# Swapping residues in a nanobody against Treponema acylphosphatase

The target was an acylphosphatase from Treponema: MRRKRWVLHMRKETSPNTGRKAARAFVEGRVQGVGFRYWTVQVAREFGITGWVRNCPDYSVEIFAEGEGSALYDFFDAVQHTHPRAYISNFTVTAAQYQGLPSFEILF

The starting binder was a 116-residue nanobody: QLQLVESGGGLVQAGGSMRLSCAASGTFSSRRMGWHRQAPGKQRELVAKIISKFTYYDDSVKGRFTISRDNTKNTVYLQMNSLKVEDTAVYYCAAITEEDYETLYWGQGTQVTVSS

A model of the two together, with the target as the first chain:
Amino acid sequence: MRRKRWVLHMRKETSPNTGRKAARAFVEGRVQGVGFRYWTVQVAREFGITGWVRNCPDYSVEIFAEGEGSALYDFFDAVQHTHPRAYISNFTVTAAQYQGLPSFEILF
Amino acid sequence: QLQLVESGGGLVQAGGSMRLSCAASGTFSSRRMGWHRQAPGKQRELVAKIISKFTYYDDSVKGRFTISRDNTKNTVYLQMNSLKVEDTAVYYCAAITEEDYETLYWGQGTQVTVSS
Repeated sequence: MRRKRWVLHMRKETSPNTGRKAARAFVEGRVQGVGFRYWTVQVAREFGITGWVRNCPDYSVEIFAEGEGSALYDFFDAVQHTHPRAYISNFTVTAAQYQGLPSFEILF
Repeated sequence: QLQLVESGGGLVQAGGSMRLSCAASGTFSSRRMGWHRQAPGKQRELVAKIISKFTYYDDSVKGRFTISRDNTKNTVYLQMNSLKVEDTAVYYCAAITEEDYETLYWGQGTQVTVSS
């Protein structure tokens, strides 16, 4: 079985308001009903990530995340690989527009 | 100086246990450390890693191996139980620096040999 993986290519930024980045992830697999959204919130708090996570009607999970480049990298790596019960068959990350959200929340 | 030093390898019979240690110099980040292995004729593969307080294990070692960290010594450990002949490999410690968090740096490796 081939393992799915992704690489988030992020660059250091040096201008005002530019040390922070935003990305959107789409997560497929056995990811609803296994505590995945709660886990994602705990990981986000560990790395100081703001944004949200939600279940989608197609049984996937969508994540929007903002933070410093290294923290955002660690956040997605941990979310993808360290959940004790989820099985992730696909994990797609794309750049997104920074919104400046104040916290990380579950959206219903 | 940037230095990763593995220790603890050696010869062990199948079913046995062994603990590896890796000490990192002060410029390596303790936030992300891990263990990889390379069997003869194979590519180096990830075995386990720790990202802050979160851990990852390859499926081939899940339930048998445990990664842990001593926060006071910038040291990571790999406890290997129920060892199998296919676990025979050179085991490498890997770490990042805070400056270049996407690039893994490697130690020289420690040989683990599991005899049947």

The site lay mostly on target helices. Trp39, Val43, Phe47, Tyr73 and Ala78 offered nonpolar surface, while Glu46, Asp74 and Asp77 supplied negative charge. The nanobody approached with all three binding loops, CDR1, CDR2 and CDR3. Numbering runs sequentially along each chain and follows no antibody scheme.

Every structure and binding outcome here was computed, and none was measured experimentally. Each candidate was made from, and compared with, the best design so far, called the baseline.

## p.Lys49Tyr/p.Tyr56Asn

In CDR2, Lys49 formed a salt bridge with target Asp77, and Tyr56 rested against target His81. When introduced together, the swaps severely impaired predicted binding. No reliable complex emerged, so the loss of a charge pair and an aromatic contact was only a plausible cause.

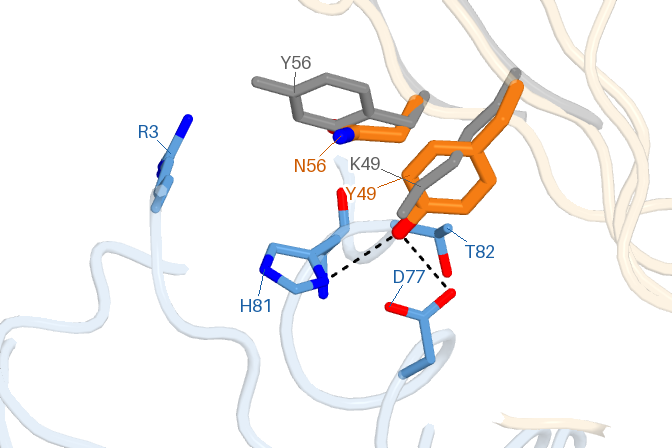
p.Lys49Tyr/p.Tyr56Asn near target Asp77 and His81, with old side chains gray, new ones orange and target residues blue. These views use one predicted model apiece and draw its polar contacts as dashes; a bond that most other predictions lack is treated as absent in the text.

## p.Lys53Arg/p.Phe54Ser/p.Tyr56Leu

Binder Lys53 paired with target Glu46, Tyr56 met target His81, and Phe54 nestled among target Trp39, Val43, Phe47 and their neighbours. These swaps rendered the binder far less potent in the prediction, with no dependable placement. Small, polar serine probably could not cover the hydrophobic patch, although its effect was not isolated.

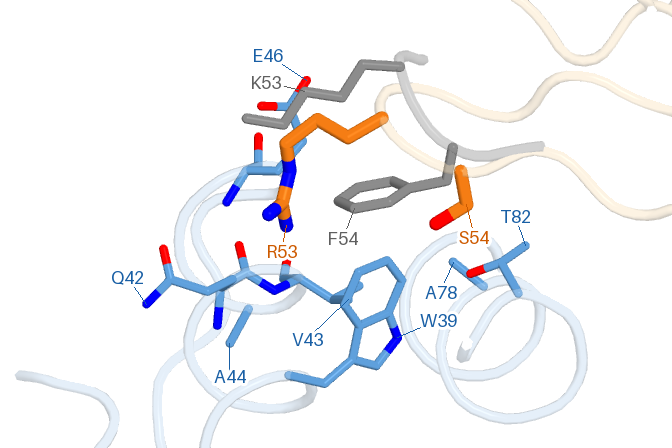
p.Lys53Arg/p.Phe54Ser overlaid on the baseline pose, near target Trp39, Val43 and Glu46.

## p.Lys53Arg/p.Thr103Leu

Binder Lys53 bridged to target Glu46, while Thr103 in CDR3 had no stable partner. With these swaps, the complex was expected to form about as readily, and the baseline stayed. Arg53 kept the salt bridge and Leu103 only grazed target Arg3, suggesting that either positive side chain served at position 53.

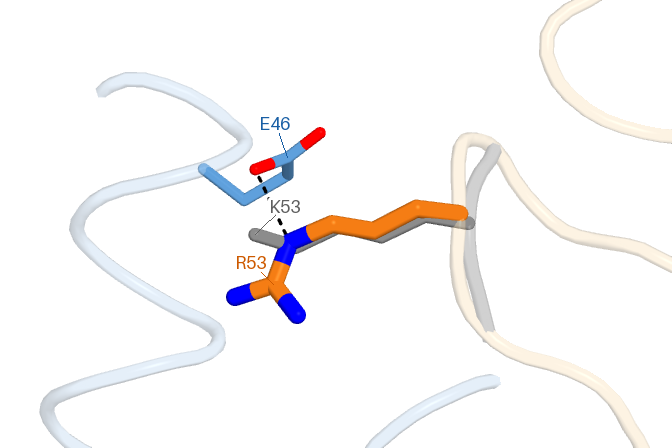
p.Lys53Arg beside target Glu46.

## p.Ile51Arg/p.Lys53Tyr/p.Tyr56Leu

Binder Ile51 sat against target Phe47, Asp74, Asp77 and Ala78, while Lys53 and Tyr56 met target Glu46 and His81. With the swaps introduced, predicted affinity fell sharply, and the binder's position became uncertain. Despite the nearby acids, arginine may have been too long for isoleucine's niche, though the other swaps could also have hurt.

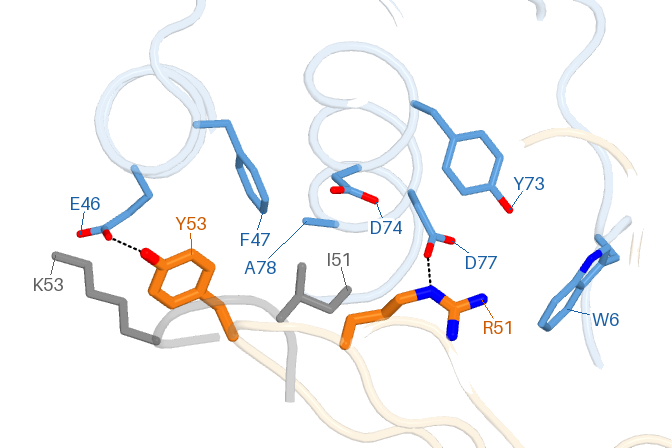
p.Ile51Arg/p.Lys53Tyr near target Glu46, Phe47, Asp74 and Asp77.

## p.Lys49Arg/p.Thr55Ser/p.Tyr56Thr

Binder Lys49 and Tyr56 engaged target Asp77 and His81, and Thr55 brushed target Thr82. Modelled engagement by this variant waned, leaving no trustworthy contacts to inspect. Arginine preserved the charge, so its different shape or the missing tyrosine ring may have mattered.

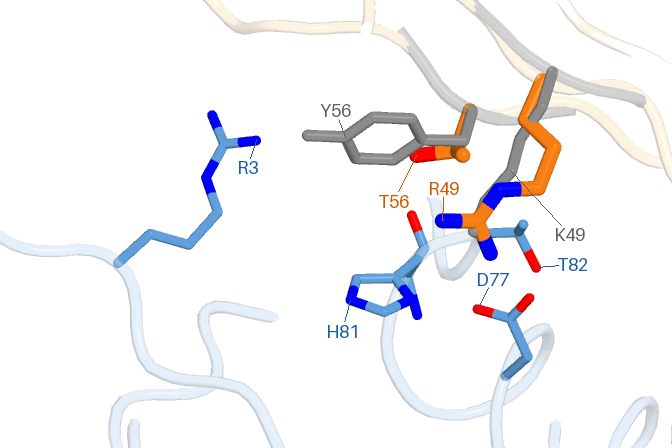
p.Lys49Arg/p.Tyr56Thr overlaid on the baseline pose, near target Asp77 and His81.

## p.Arg32Tyr/p.Ile51Asp/p.Asp58Pro

Arg32 in CDR1 bridged to target Asp74 and Asp77, which binder Ile51 also touched; binder Asp58 had no regular contact. The swaps greatly impaired predicted binding, and no convincing arrangement appeared. Removing a positive charge and adding a negative one beside two acids probably caused repulsion, while proline may have distorted the backbone.

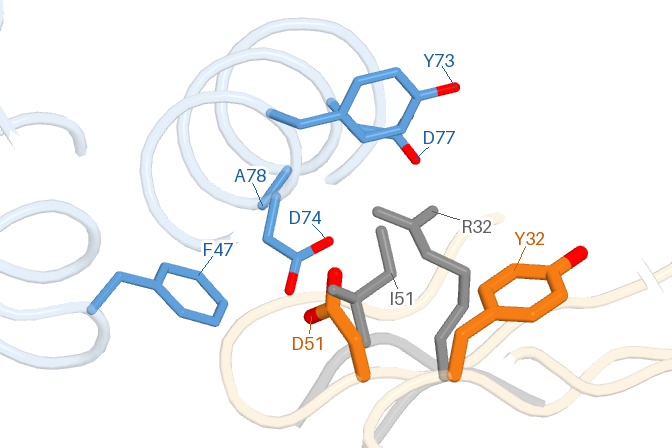
p.Arg32Tyr/p.Ile51Asp overlaid on the baseline pose, near target Tyr73, Asp74 and Asp77.

## p.Lys53Arg/p.Ile96Pro/p.Thr103Leu

Binder Lys53 paired with target Glu46, whereas Ile96 and Thr103 in CDR3 made no lasting contact. The swaps rendered the binder more potent in the prediction, and this candidate became the baseline.

Binder Arg31 gained a hydrogen bond to the backbone of target Ser70, and binder Glu102 reached target Lys4. Because the other two swaps had been neutral together, the comparison pointed to Pro96. It had no steady partner itself, but proline restricts backbone rotation and may have shaped the loop favorably.

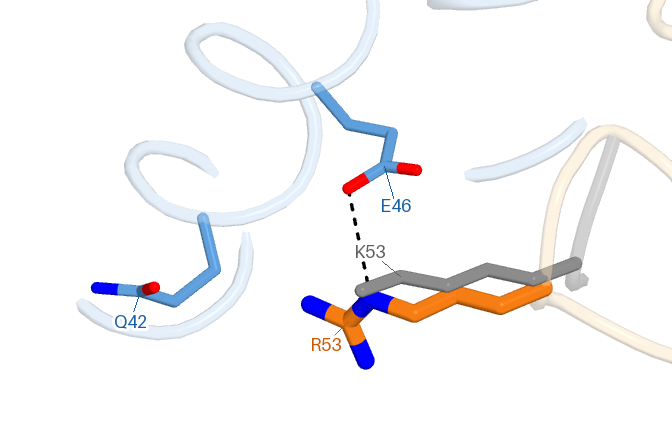
p.Lys53Arg near target Gln42 and Glu46.

## p.Thr55Ile/p.Glu102Ala

Binder Thr55 skimmed target Thr82, and Glu102 lay against target Arg3, Lys4 and Val7. After these swaps, the complex was predicted to form more readily, and both were carried forward. Ile55 remained peripheral, Ala102 settled against target Tyr73, and the hydrogen bond to target Ser70 disappeared. A methyl group may have suited that aromatic ring, but neither swap was tested alone.

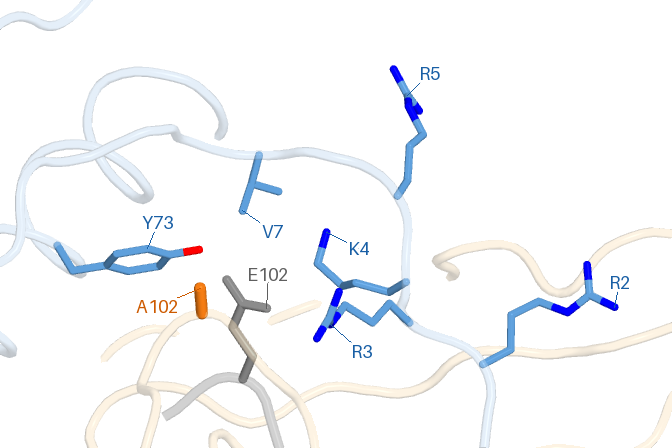
p.Glu102Ala near target Arg3, Lys4, Val7 and Tyr73.

## p.Arg53Lys/p.Ile55Thr/p.Ala102Gly

Binder Arg53 bridged to target Glu46, Ile55 grazed target Thr82, and Ala102 met target Tyr73. With the swaps introduced, computed affinity fell. The binder shifted, Lys53 touched Glu46 without a salt bridge, and Gly102 scarcely reached Tyr73. Lysine had formed that bridge before, so glycine's flexibility and missing methyl group were reasonable suspects.

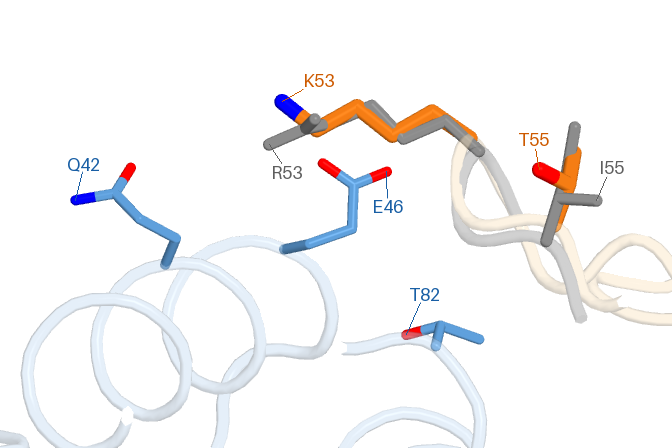
p.Arg53Lys/p.Ile55Thr near target Gln42, Glu46 and Thr82.

## p.Phe54Leu/p.Tyr105Leu

Binder Phe54 contacted target Trp39, Val43, Glu46, Phe47 and Thr82; Tyr105 in CDR3 had no consistent partner. Predicted engagement by this variant waned. Leu54 retained the hydrophobic neighbours but lost Glu46 and Thr82, and Leu105 stayed unengaged. The broad ring probably filled this patch better than a branched chain.

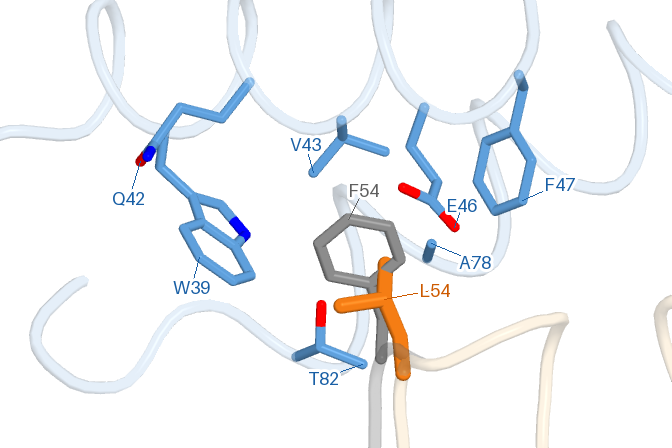
p.Phe54Leu among target Trp39, Val43, Glu46, Phe47 and Thr82.

## p.Ser52Tyr/p.Ala102Phe/p.Tyr105Trp

Binder Ser52 hydrogen-bonded to target Glu46, Ala102 touched target Tyr73, and Tyr105 lacked a stable contact. Together, the swaps impaired modelled binding.

Phe102 added contacts with target Trp6 and Ser70, and Trp105 reached target Met1 and Arg3. However, Tyr52 lost the hydrogen bond, and binder Arg31 lost its packing against target Phe47, Ala71 and Asp74. The added bulk apparently gained peripheral contacts at the expense of central ones.

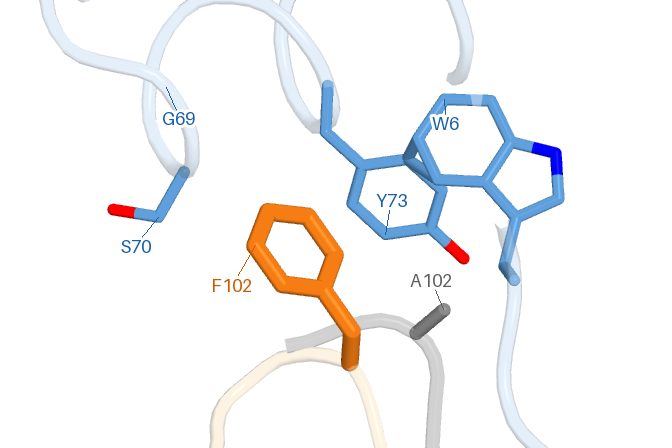
p.Ala102Phe near target Trp6, Ser70 and Tyr73.

## p.Tyr56Lys/p.Leu104Gly

Binder Tyr56 leaned on target His81, while Leu104 had no regular partner. The swaps rendered the binder less potent in the prediction. Lys56 still reached His81, but binder Tyr101 exchanged its hydrogen bond and packing with target Asp74 for contact with target Gly69. A lost ring or a looser CDR3 could have been responsible.

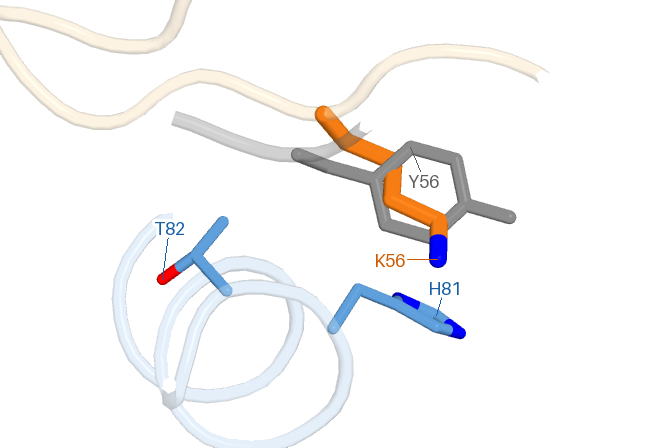
p.Tyr56Lys near target His81 and Thr82.

## p.Arg32Pro/p.Ile55Thr/p.Leu103Gly

Binder Arg32 engaged target Tyr73, Asp74 and Asp77, whereas binder Ile55 and Leu103 made little or no contact. After these swaps, the complex was expected to form far less readily, and its geometry was unresolved. Proline could not replace arginine's salt bridges and may also have bent CDR1.

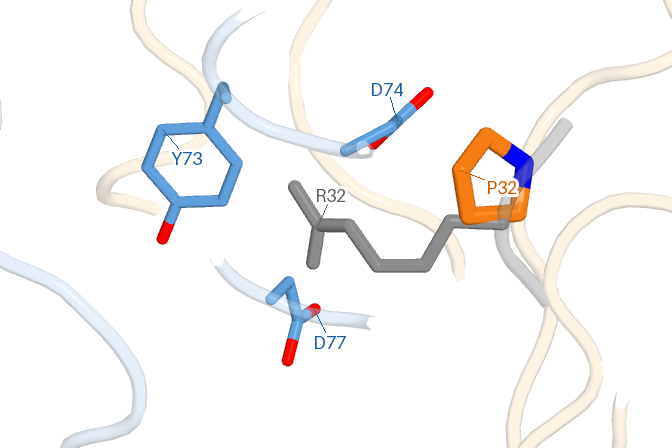
p.Arg32Pro overlaid on the baseline pose, near target Tyr73, Asp74 and Asp77.

## p.Lys49Tyr/p.Ser52His/p.Leu104Met

Binder Lys49 and Ser52 made polar links to target Asp77 and Glu46, while binder Leu104 was unengaged. With the swaps introduced, predicted affinity fell steeply, and no credible docking remained. Disturbing both links at once was a likely cause.

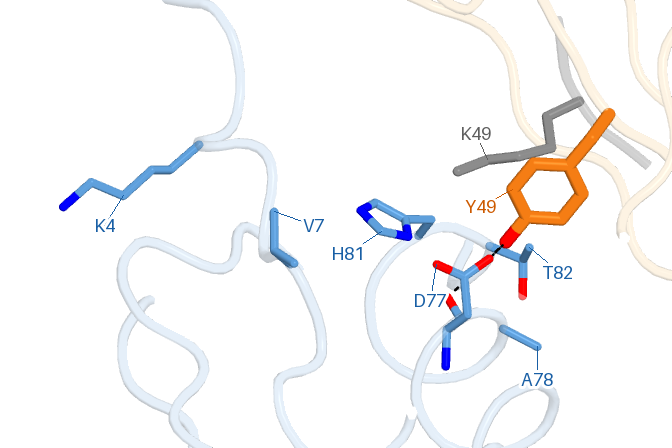
p.Lys49Tyr near target Asp77, Ala78 and His81.

## p.Lys49Tyr/p.Leu104Trp

This candidate replaced binder Lys49, the partner of target Asp77, and the unengaged Leu104, leaving Ser52 intact. Modelled engagement waned. Tyr49 hydrogen-bonded to Asp77, but binder Arg32 and Ile51 lost some packing. A neutral hydroxyl seemed a poor substitute for a charge, and the milder decline than in the previous candidate suggested that Ser52 mattered too.

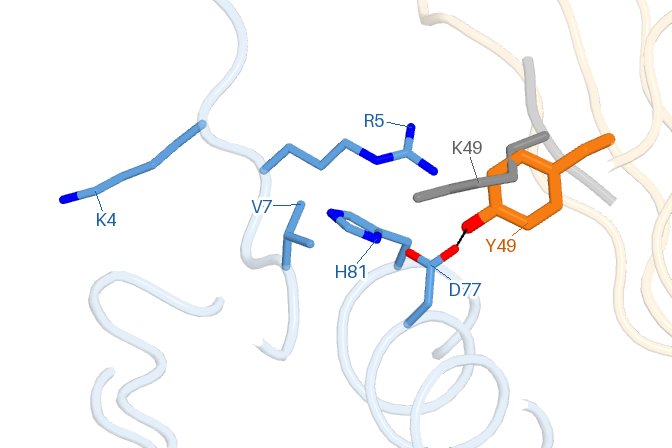
p.Lys49Tyr near target Asp77 and His81.

## p.Thr97Pro/p.Tyr105Met

Neither Thr97 nor Tyr105 in CDR3 touched the target consistently. When introduced, the swaps improved predicted binding, and both joined the baseline.

Neither new residue made steady contact. Instead, binder Asp100 gained a salt bridge to target Arg11, binder Tyr101 traded target Asp74 for Gly69, and binder Arg32 lost its bridge to target Asp77. Adjacent prolines may have organized CDR3, although methionine's contribution could not be separated.

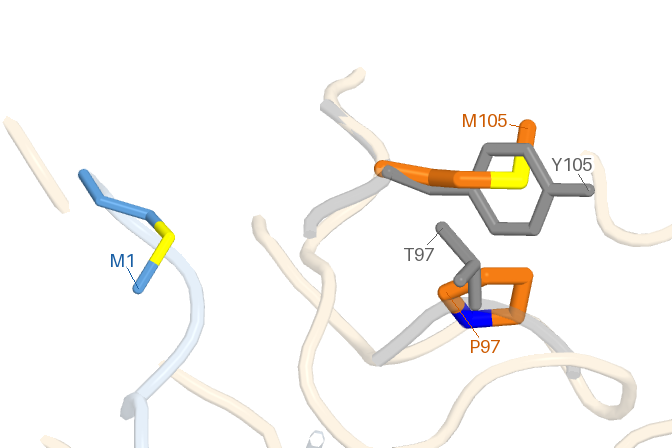
p.Thr97Pro/p.Tyr105Met with target Met1.

## p.Arg32Val/p.Ile51Val

Binder Arg32 met target Tyr73 and bridged to Asp74, while binder Ile51 lay among target Phe47, Asp74, Asp77 and Ala78. The swaps rendered the binder far less potent in the prediction, without a reliable orientation. Shortening both side chains presumably sacrificed a charge pair and close packing.

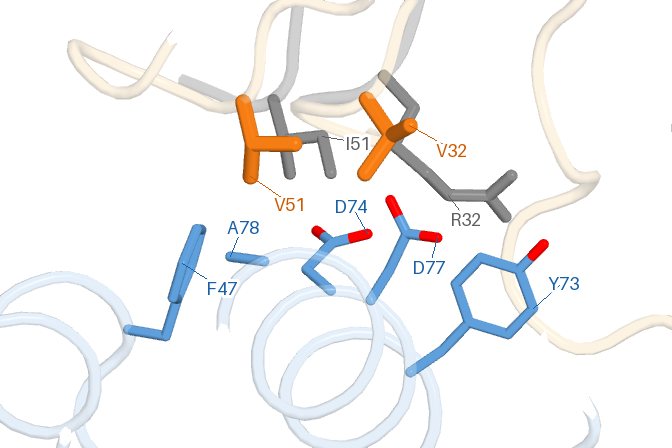
p.Arg32Val/p.Ile51Val near target Phe47, Tyr73, Asp74 and Asp77.

## p.Ile55Val/p.Glu99Met

Binder Ile55 and Glu99 only brushed target Thr82 and Arg11, respectively. With these swaps, the complex was predicted to form about as readily, so neither was kept. Val55 still skimmed Thr82, Met99 had no stable partner, and binder Lys49 gained a hydrogen bond to target His81. Both swapped positions appeared tolerant, probably because they lay at the rim.

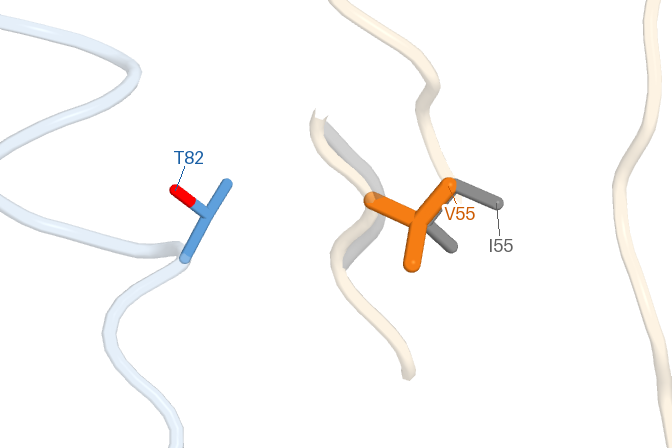
p.Ile55Val beside target Thr82.

## The resulting design and what the target wanted

The best design overall was: QLQLVESGGGLVQAGGSMRLSCAASGTFSSRRMGWHRQAPGKQRELVAKIISRFIYYDDSVKGRFTISRDNTKNTVYLQMNSLKVEDTAVYYCAAPPEEDYALLMWGQGTQVTVSS

It carried p.Lys53Arg/p.Thr55Ile/p.Ile96Pro/p.Thr97Pro/p.Glu102Ala/p.Thr103Leu/p.Tyr105Met. Its predicted binding was far better than the starting binder's, and its interface was modelled with confidence.

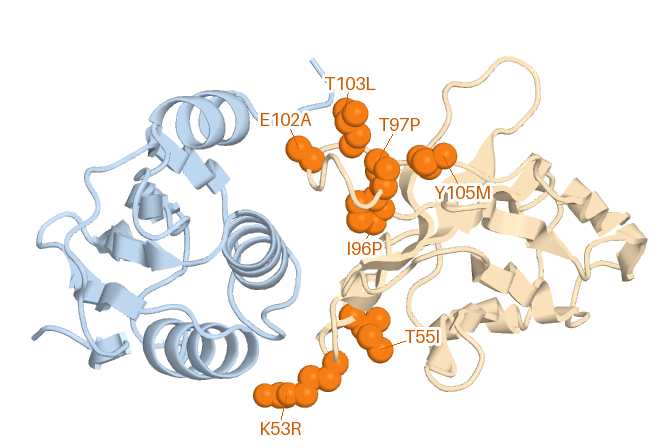
The final complex, with the target pale blue, the binder pale orange and side chains differing from the start as orange spheres.

The predictions favored positive binder residues facing the target's acids: Arg31 and Arg32 at Asp74, Lys49 at Asp77, and arginine or lysine at position 53 beside Glu46. They also favored keeping Ile51 against target Phe47 and Ala78, a small hydrogen-bonding Ser52, aromatic Phe54 on the hydrophobic patch, and Tyr56 against target His81.

In CDR3, they favored proline at 96, possibly also at 97, and a compact alanine at 102. That loop ultimately paired Asp100 with target Arg3 and Arg11, and laid Tyr101 against target Val7, Gly69, Ser70 and Tyr73.

Although the swaps came in groups, the predictions argued against removing the positive charges, putting charge at binder position 51, shrinking Phe54, crowding position 52, or adding glycine to CDR3.